The target was Tryptophan/threonine-rich plasmodium antigen C-terminal domain-containing protein, from Bacteroidales.

Target sequence: MATKKLTNEFMEKILNDSAWKELSREFQWREQMLEKHKNKVDWKEISKNSNIVWTPSMLERFKKLIDWKELSKTSCETIISIECLEQFKDYWDWTELSRNRNLEFNYQMIDRLIDQWDWSELINLWRREELYNIDFLERYADKISSSKLQDSRLWQQLVENRTKELKQEVIE

Starting nanobody, numbered sequentially along the chain: QLQLVESGGGLVQAGGSMRLSCAASRNVDLPWMGWHRQAPGKQRELVAKIYFGEINYADSVKGRFTISRDNTKNTVYLQMNSLKVEDTAVYYCAALATPPVGFYWGQGTQVTVSS

The two are predicted to dock like this:
């Protein structure tokens, strides 16, 4: 009787933990729902959940619960503005942000947060043909390590751009 | 181990002229050579460059500064005319060298423009 009861309680705990983890990962949580259940949800899964529309007010309310490394991989447009990135600059994982392909990297964003970026990641973004040019290298040369430049996608793009120019000279 | 050595800085009165020089320690391919400057409390900024023979200037120095290059000496020059107090900064020579690829900086030379 007692052994059977303990086994049932163990199984119920495992099922509840798994169910809360699944809900955390998939449910369309709103701010009030999260506040009500903040001690039950799995905050790593909440931070990964792409069905949540985050707001700066939610970030402020839950900043000590959020897994910022996971949130820094987000595609949520409402929180990746320059202003929001700066407001929570001490919370973001800047290595993850520096390789987050959902950010629209331009000079305004890069300059505004110049001291935060992980430059080894920022020079290795995929498909940044318009960003990666000689002007970019000149502008940020004091941030870019020479030893990391040679194997970077930035350098690769500069070589590709020059190759296209030389091909035009050969044809003409 | 490319080294860039600047010379020619110092104190000058507003409206005056000064010429900076920068020599590279090795005879290597330098497709980019130029000058940056950093005023106290400000970010380093591009002043002038030569990139595969094309010359560009920052807007703040156009018409006053002239960059030139002597490839036989691996030396780049910055002629600074009509100097303003706002031009006061540490001026850094810079070059993109290959091979191996790298962006190299001189130690900097102080330019001080007094009114």
């Amino acid at each position: 009787m007692a052994t059977k009861k303990l086994t049932n309680e163990f199984m119920e705990k495992i099922l509840n933990d798994s169910a809360w983890k699944e809900l955390s990962r998939e449910f369309q949580w709103r701010e009030q729902m999260l506040e009500k259940h903040k001690n039950k949800v799995d905050w790593k899964e909440i931070s990964k959940n792409s069905n949540i529309v985050w707001t700066p007010s939610m970030l402020e309310r839950f900043k000590k619960l959020i897994d910022w490394k996971e949130l820094s991989k987000t595609s949520c447009e409402t929180i990746i503005s320059i202003e929001c990135l700066e407001q929570f600059k001490d919370y973001w994982d800047w290595t993850e942000l520096s390789r987050n392909r959902n950010l629209e990297f331009n000079y305004q964003m890069i300059d505004r947060l110049i001291d935060q970026w992980d430059w080894s990641e920022l020079i290795n973004l995929w498909r940044r043909e318009e960003l990666y040019n000689i002007d970019f290298l000149e502008r940020y040369a004091d941030k870019i390590s020479s030893s990391k430049l040679q194997d970077s996608r930035l350098w690769q793009q500069l070589v590709e751009n020059r190759t296209k120019e030389l091909k035009q000279e050969v044809i003409e | 181990q490319l080294q860039l050595v600047e010379s020619g800085g110092g104190l000058v009165q507003a409206g005056g002229s000064m010429r900076l020089s920068c020599a590279a320690s090795r005879n290597v391919d330098l497709p980019w050579m130029g000058w940056h400057r950093q005023a106290p409390g400000k970010q380093r900024e591009l002043v002038a460059k030569i990139y595969f023979g094309e010359i560009n200037y920052a807007d703040s120095v156009k018409g006053r500064f002239t960059i030139s290059r002597d490839n036989t000496k691996n030396t780049v020059y910055l002629q600074m005319n009509s100097l303003k107090v706002e031009d006061t900064a540490v001026y850094y020579c810079a070059a993109l060298a290959t091979p191996p690829v790298g962006f190299y900086w001189g130690q900097g030379t102080q330019v001080t423009v007094s009114s």

All structures and binding outcomes here were computed predictions for each variant, not measurements.

The first step, Y51M+F52D in the binder's CDR2, was expected to give a weaker binder. In the starting design, our parent sequence, Y51 rested against target I134 and F52 against target R162. Aspartate might seem a natural partner for arginine, but the variant could not be placed reliably on the target. Losing two aromatic surfaces may have outweighed any charge attraction.

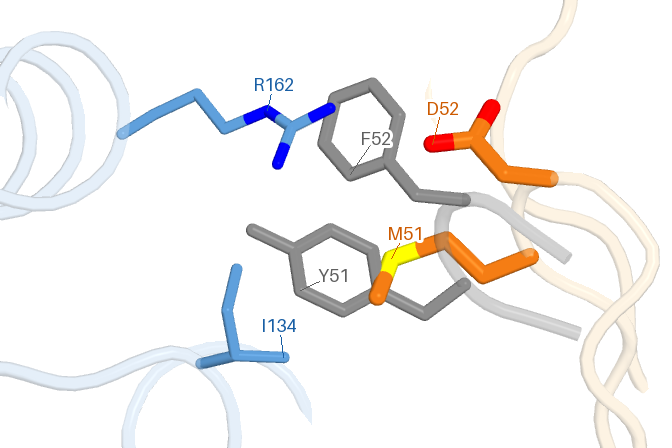
Y51M+F52D near target I134 and R162, with old side chains gray, new ones orange and target residues blue. Each close-up shows one of several predicted models, with close polar atoms joined by dashes; some don't hold up in repeat predictions, and the text doesn't count them.

Next came A97S in CDR3, which left predicted binding about the same. A97 had no consistent contact with the target, so an added hydroxyl may have had little to disturb, although the variant's position was uncertain. The parent sequence was kept.

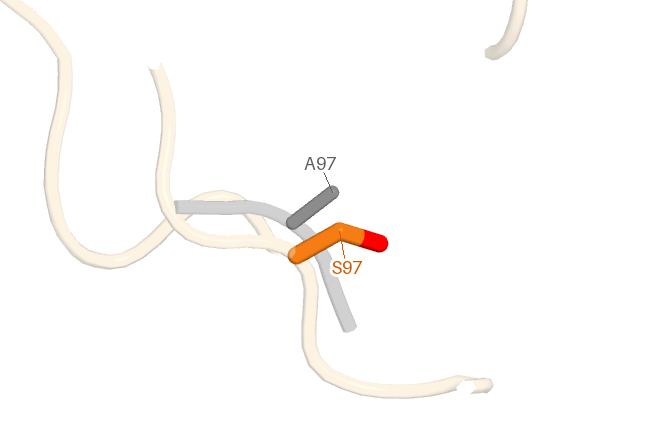
A97S, with no target residue close enough to be drawn.

With Y51W+V101K, the nanobody was expected to be a weaker binder. Its V101, in CDR3, had nestled among target L149, Q150 and W155. Lysine would bring a charge to that largely nonpolar patch, while tryptophan would add bulk beside target I134. Either could have hurt, and no dependable complex emerged to distinguish them.

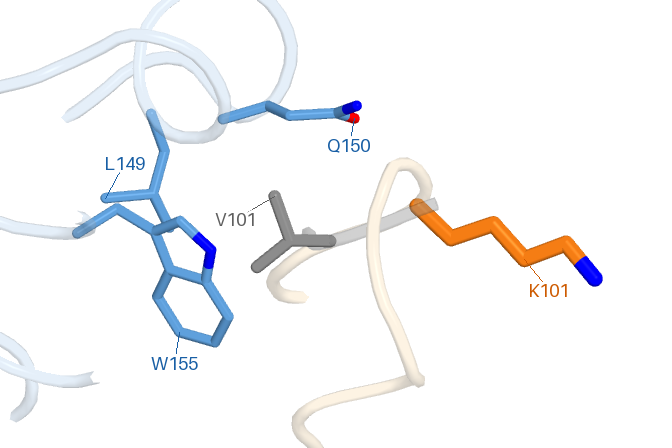
V101K laid onto the parent sequence's pose, beside target L149, Q150 and W155.

W32F+Y51R+V101G also yielded a weaker predicted binder. In CDR1, W32 had touched target I134 and E138 and formed a hydrogen bond to E138, which phenylalanine's side chain cannot make. Arginine put a charge where Y51 had met target I134, and glycine removed the side chain facing target L149, Q150 and W155. The new contacts were unresolved, leaving all three as suspects.

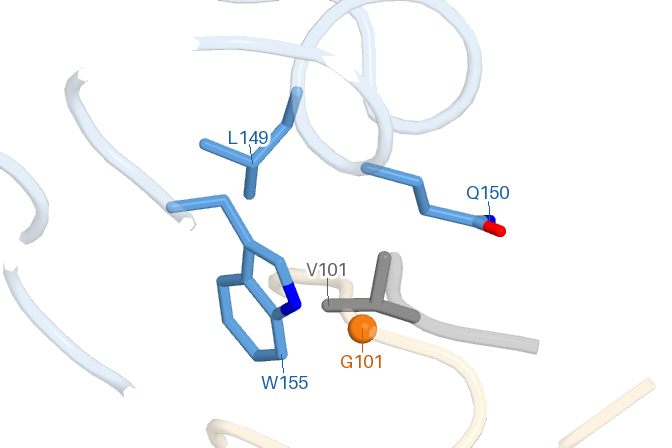
V101G beside target L149, Q150 and W155.

The next step, W32T+F52W+P100G, was expected to weaken binding. Threonine was probably too short to replace the binder's W32 against target I134 and E138, and tryptophan required more room near target R162. The binder's P100 had only grazed target Q150, but glycine could have loosened CDR3. Without a settled binding position, these remained inferences.

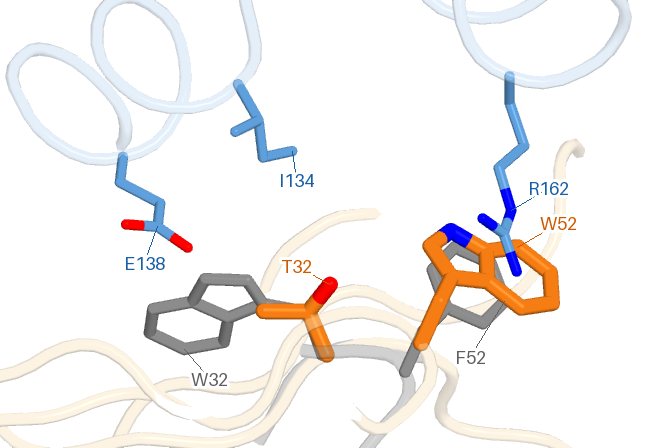
W32T+F52W with target I134, E138 and R162.

Y51M was then tried alone, and the variant was expected to be a weaker binder. The tyrosine had lain against target I134, whereas no reliable contact could be assigned to methionine. This isolated a cost at position 51 and suggested that a flexible hydrophobic chain was a poor substitute for the flat phenolic ring.

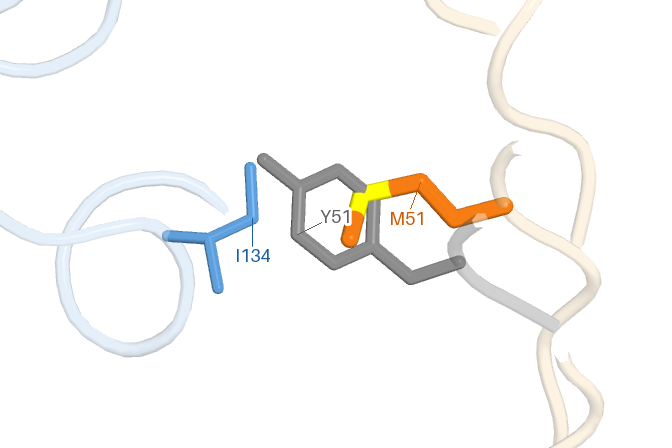
Y51M next to target I134.

For K49I+L96V+F103L, the prediction was again a weaker binder. The binder's K49 had formed salt bridges with target D135 and E138, which isoleucine cannot do. In CDR3, L96 had met target L137 and W155, while F103 covered target L137 and A141 and hydrogen-bonded through its backbone to target S146. The smaller replacements may have left gaps, though the variant's placement was unclear.

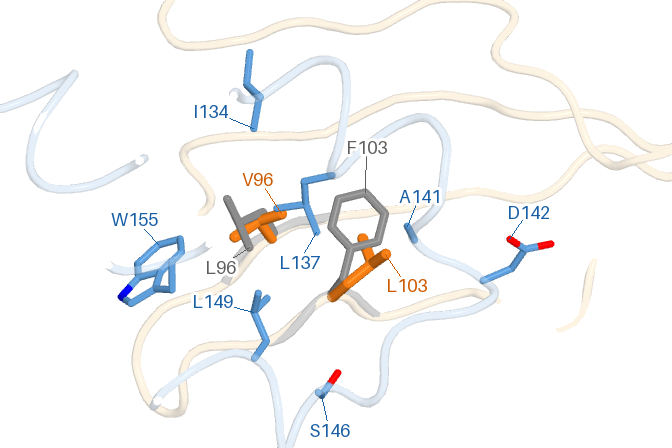
L96V+F103L overlaid on the parent sequence's pose, with target residues including L137, A141, S146 and W155.

L96Q+F103L was likewise expected to bind more weakly, and it had no well-defined position on the target. This time the binder's K49 was intact, which pointed to the two side chains that had shared target L137. A polar glutamine and the loss of an aromatic ring could each have undermined that hydrophobic contact.

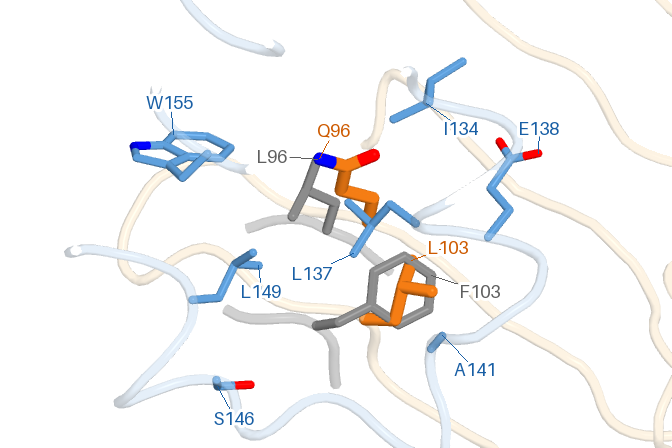
L96Q+F103L among target residues including L137, A141 and W155.

K49H+V101T+F103I produced a weaker predicted binder too. Histidine, shorter than lysine and mostly neutral, was unlikely to bridge target D135 and E138 as well. Threonine kept valine's shape but added polarity near target L149 and W155, and isoleucine replaced the ring over target L137 and A141. The modelled complex was too uncertain to show which mattered.

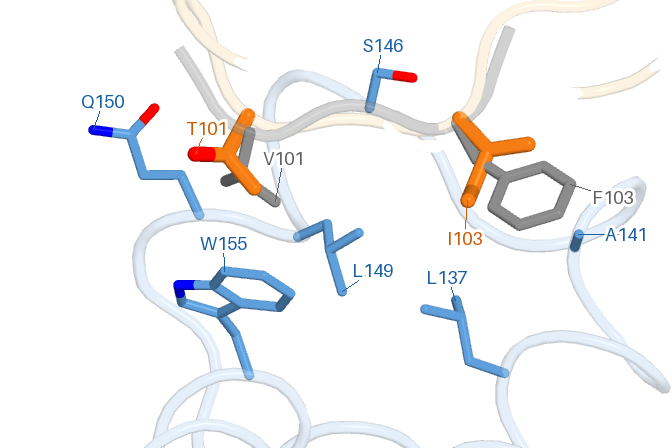
V101T+F103I superimposed on the parent sequence's pose, near target L137, A141, L149 and W155.

After K49G+Y51N+L96V, binding was expected to be weaker. These changes removed the charge facing target D135 and E138, took away the ring at target I134, and shortened the side chain reaching target L137 and W155. No trustworthy arrangement replaced the old one, and the cost could have come from any of the three.

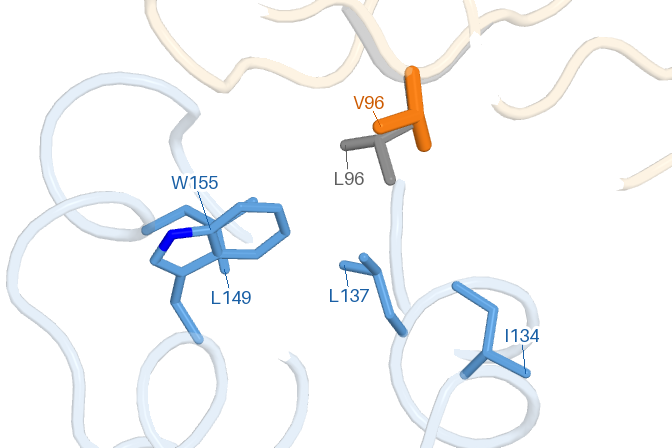
L96V placed on the parent sequence's pose, with target I134, L137, L149 and W155.

F52E+G102R+F103E was expected to be a weaker binder as well, so the starting design remained the parent sequence. The binder's F52 had leaned on target R162, and its G102 had just brushed target S146. The new contacts were unclear, but trading F103 for a carboxylate beside nonpolar target L137 and A141 was one plausible liability.

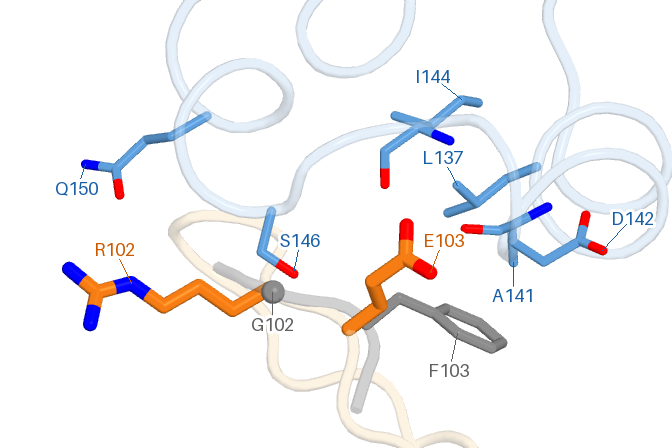
G102R+F103E laid onto the parent sequence's pose, with target residues including L137, A141, D142 and S146.

P31V+W32Y+V101L was expected to be a stronger binder and became the parent sequence. Binder position 31 had no steady contact before or after. Y32 kept the contacts with target I134 and E138, including the hydrogen bond, which its hydroxyl could supply, and L101 still met target L149, Q150 and W155.

The differences appeared elsewhere. The binder's framework engaged target D142 through a salt bridge from R44 and a hydrogen bond from W105. Its F103 gained contact with target E138 but lost the backbone bond to target S146, and its L96 parted from target W155. The nanobody may have settled a little differently, but no single change could be credited.

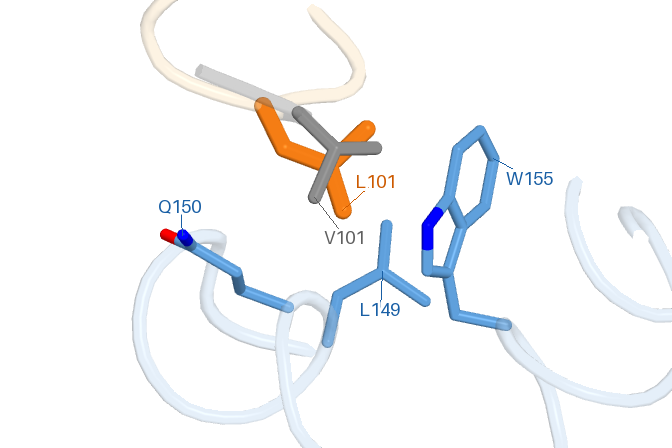
V101L beside target L149, Q150 and W155.

From this parent sequence, L30I+Y32W+L101F was expected to give a far weaker binder and was dropped. The binder's L30 had made no lasting contact, and the variant had no reliable placement. Phenylalanine may have been too bulky for the site that leucine occupied at target L149, Q150 and W155. Restoring tryptophan beside target I134 and E138 may also have undone part of the previous gain.

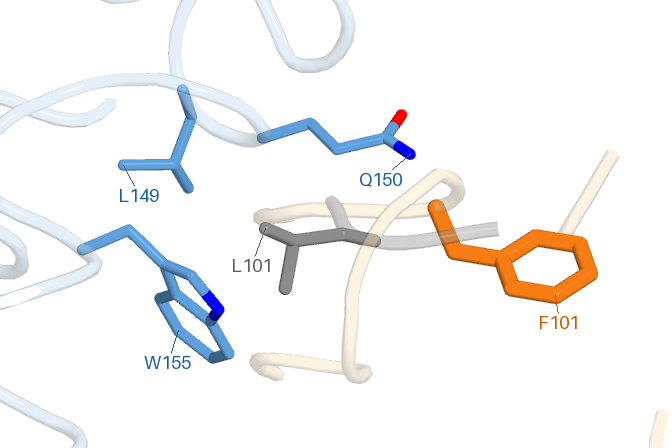
L101F with target L149, Q150 and W155.

With P99S+L101V, a far stronger binder was expected, and this variant became the parent sequence. Neither proline nor serine at binder position 99 held a steady contact, and valine touched the same three target residues as leucine. Meanwhile, the binder's L96 regained target W155 and its framework L46 reached target E138. Removing a proline may have let CDR3 relax, or the smaller valine may have allowed a closer fit. The step did not separate these possibilities.

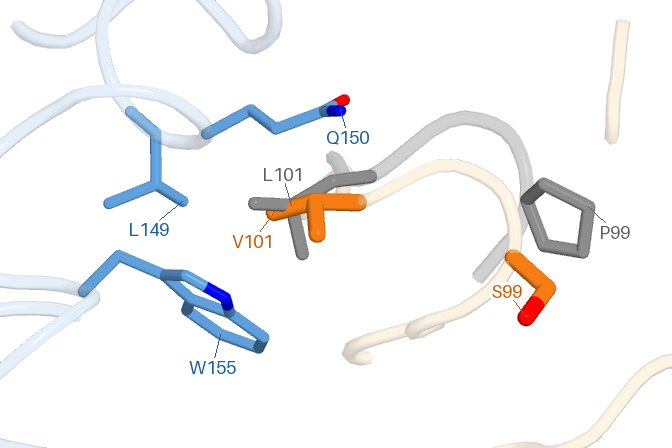
P99S+L101V, shown with target L149, Q150 and W155.

K49Y+F52Y+G102S made for a far weaker predicted binder and was not kept. Tyrosine at binder position 49 could not reproduce the salt bridges to target D135 and E138, a likely cost. However, the other changes added a hydroxyl near target R162 and a side chain where glycine had skimmed target S146, and the uncertain complex ruled out neither.

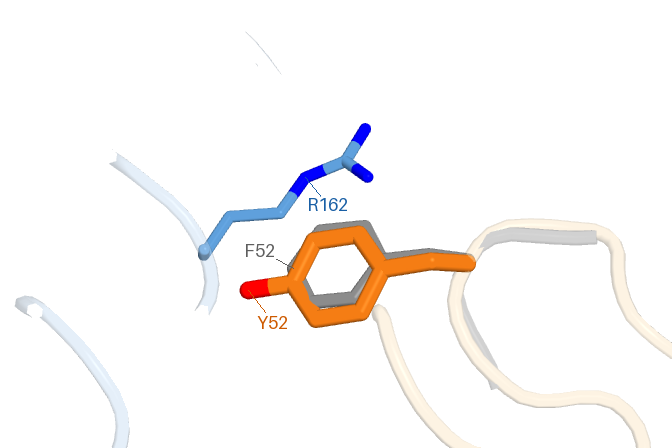
F52Y overlaid on the parent sequence's pose, next to target R162.

F103W alone was expected to make a stronger binder, and it was carried forward. Like phenylalanine, tryptophan lay against target L137, E138 and A141, and the backbone hydrogen bond to target S146 returned. The binder's W105 lost contact with target A141, and its K49 stopped packing against target E138 while keeping both salt bridges. The broader ring probably filled this surface better and may have positioned the backbone for that bond.

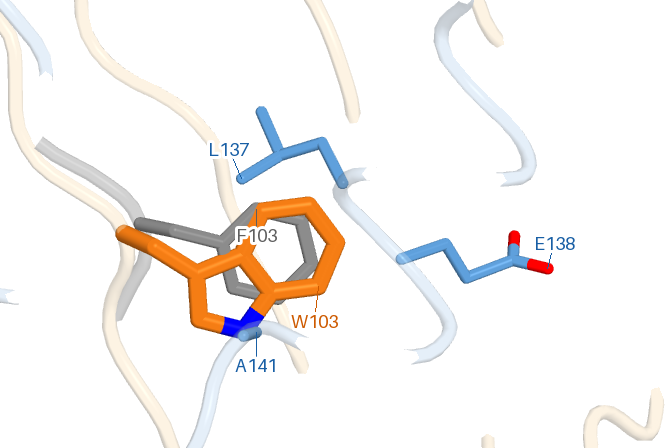
F103W against target L137, E138 and A141.

That variant was the best overall. It differed from the start by P31V+W32Y+P99S+F103W and was expected to be a far stronger binder, with a confidently modelled interface.

Final sequence: QLQLVESGGGLVQAGGSMRLSCAASRNVDLVYMGWHRQAPGKQRELVAKIYFGEINYADSVKGRFTISRDNTKNTVYLQMNSLKVEDTAVYYCAALATSPVGWYWGQGTQVTVSS

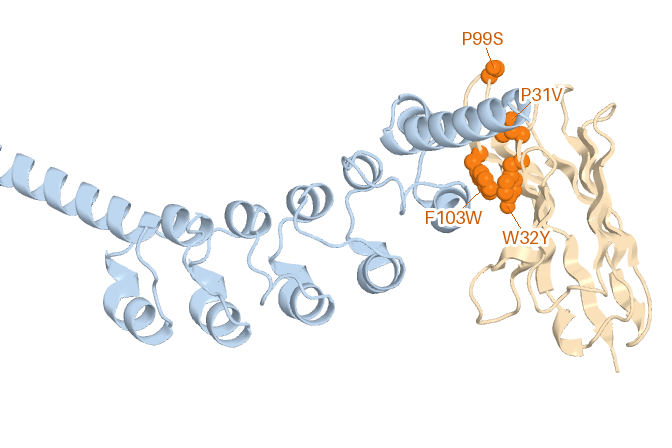
The whole final complex, with the target pale blue, the binder pale orange and the side chains that differ from the start as orange spheres.

Against this helical site, the predictions favored a hydrophobic CDR3 face: leucine at 96 on target L137 and W155, a compact valine at 101 among target L149, Q150 and W155, and tryptophan at 103 across target L137, E138 and A141. The binder's T98 also touched target W155. Aromatic residues in the other loops extended the interface, with Y32 and Y51 on target I134 and F52 on target R162.

They also favored partners for the target's acidic residues. The binder's K49 paired with target D135 and E138, its Y32 hydrogen-bonded to E138 with H36 and L46 packed alongside, and its R44 and W105 engaged target D142.

Single changes supported tyrosine over methionine at binder position 51 and tryptophan over phenylalanine at 103. The other preferences, including V31 and S99 outside the direct contacts, rested on combinations and were less certain. With that caution, the predictions argued against giving up the positive charge at 49, removing the rings at 32, 51, 52 or 103, putting a shorter or polar side chain at 96, or placing glycine or a polar, charged or aromatic residue at 101.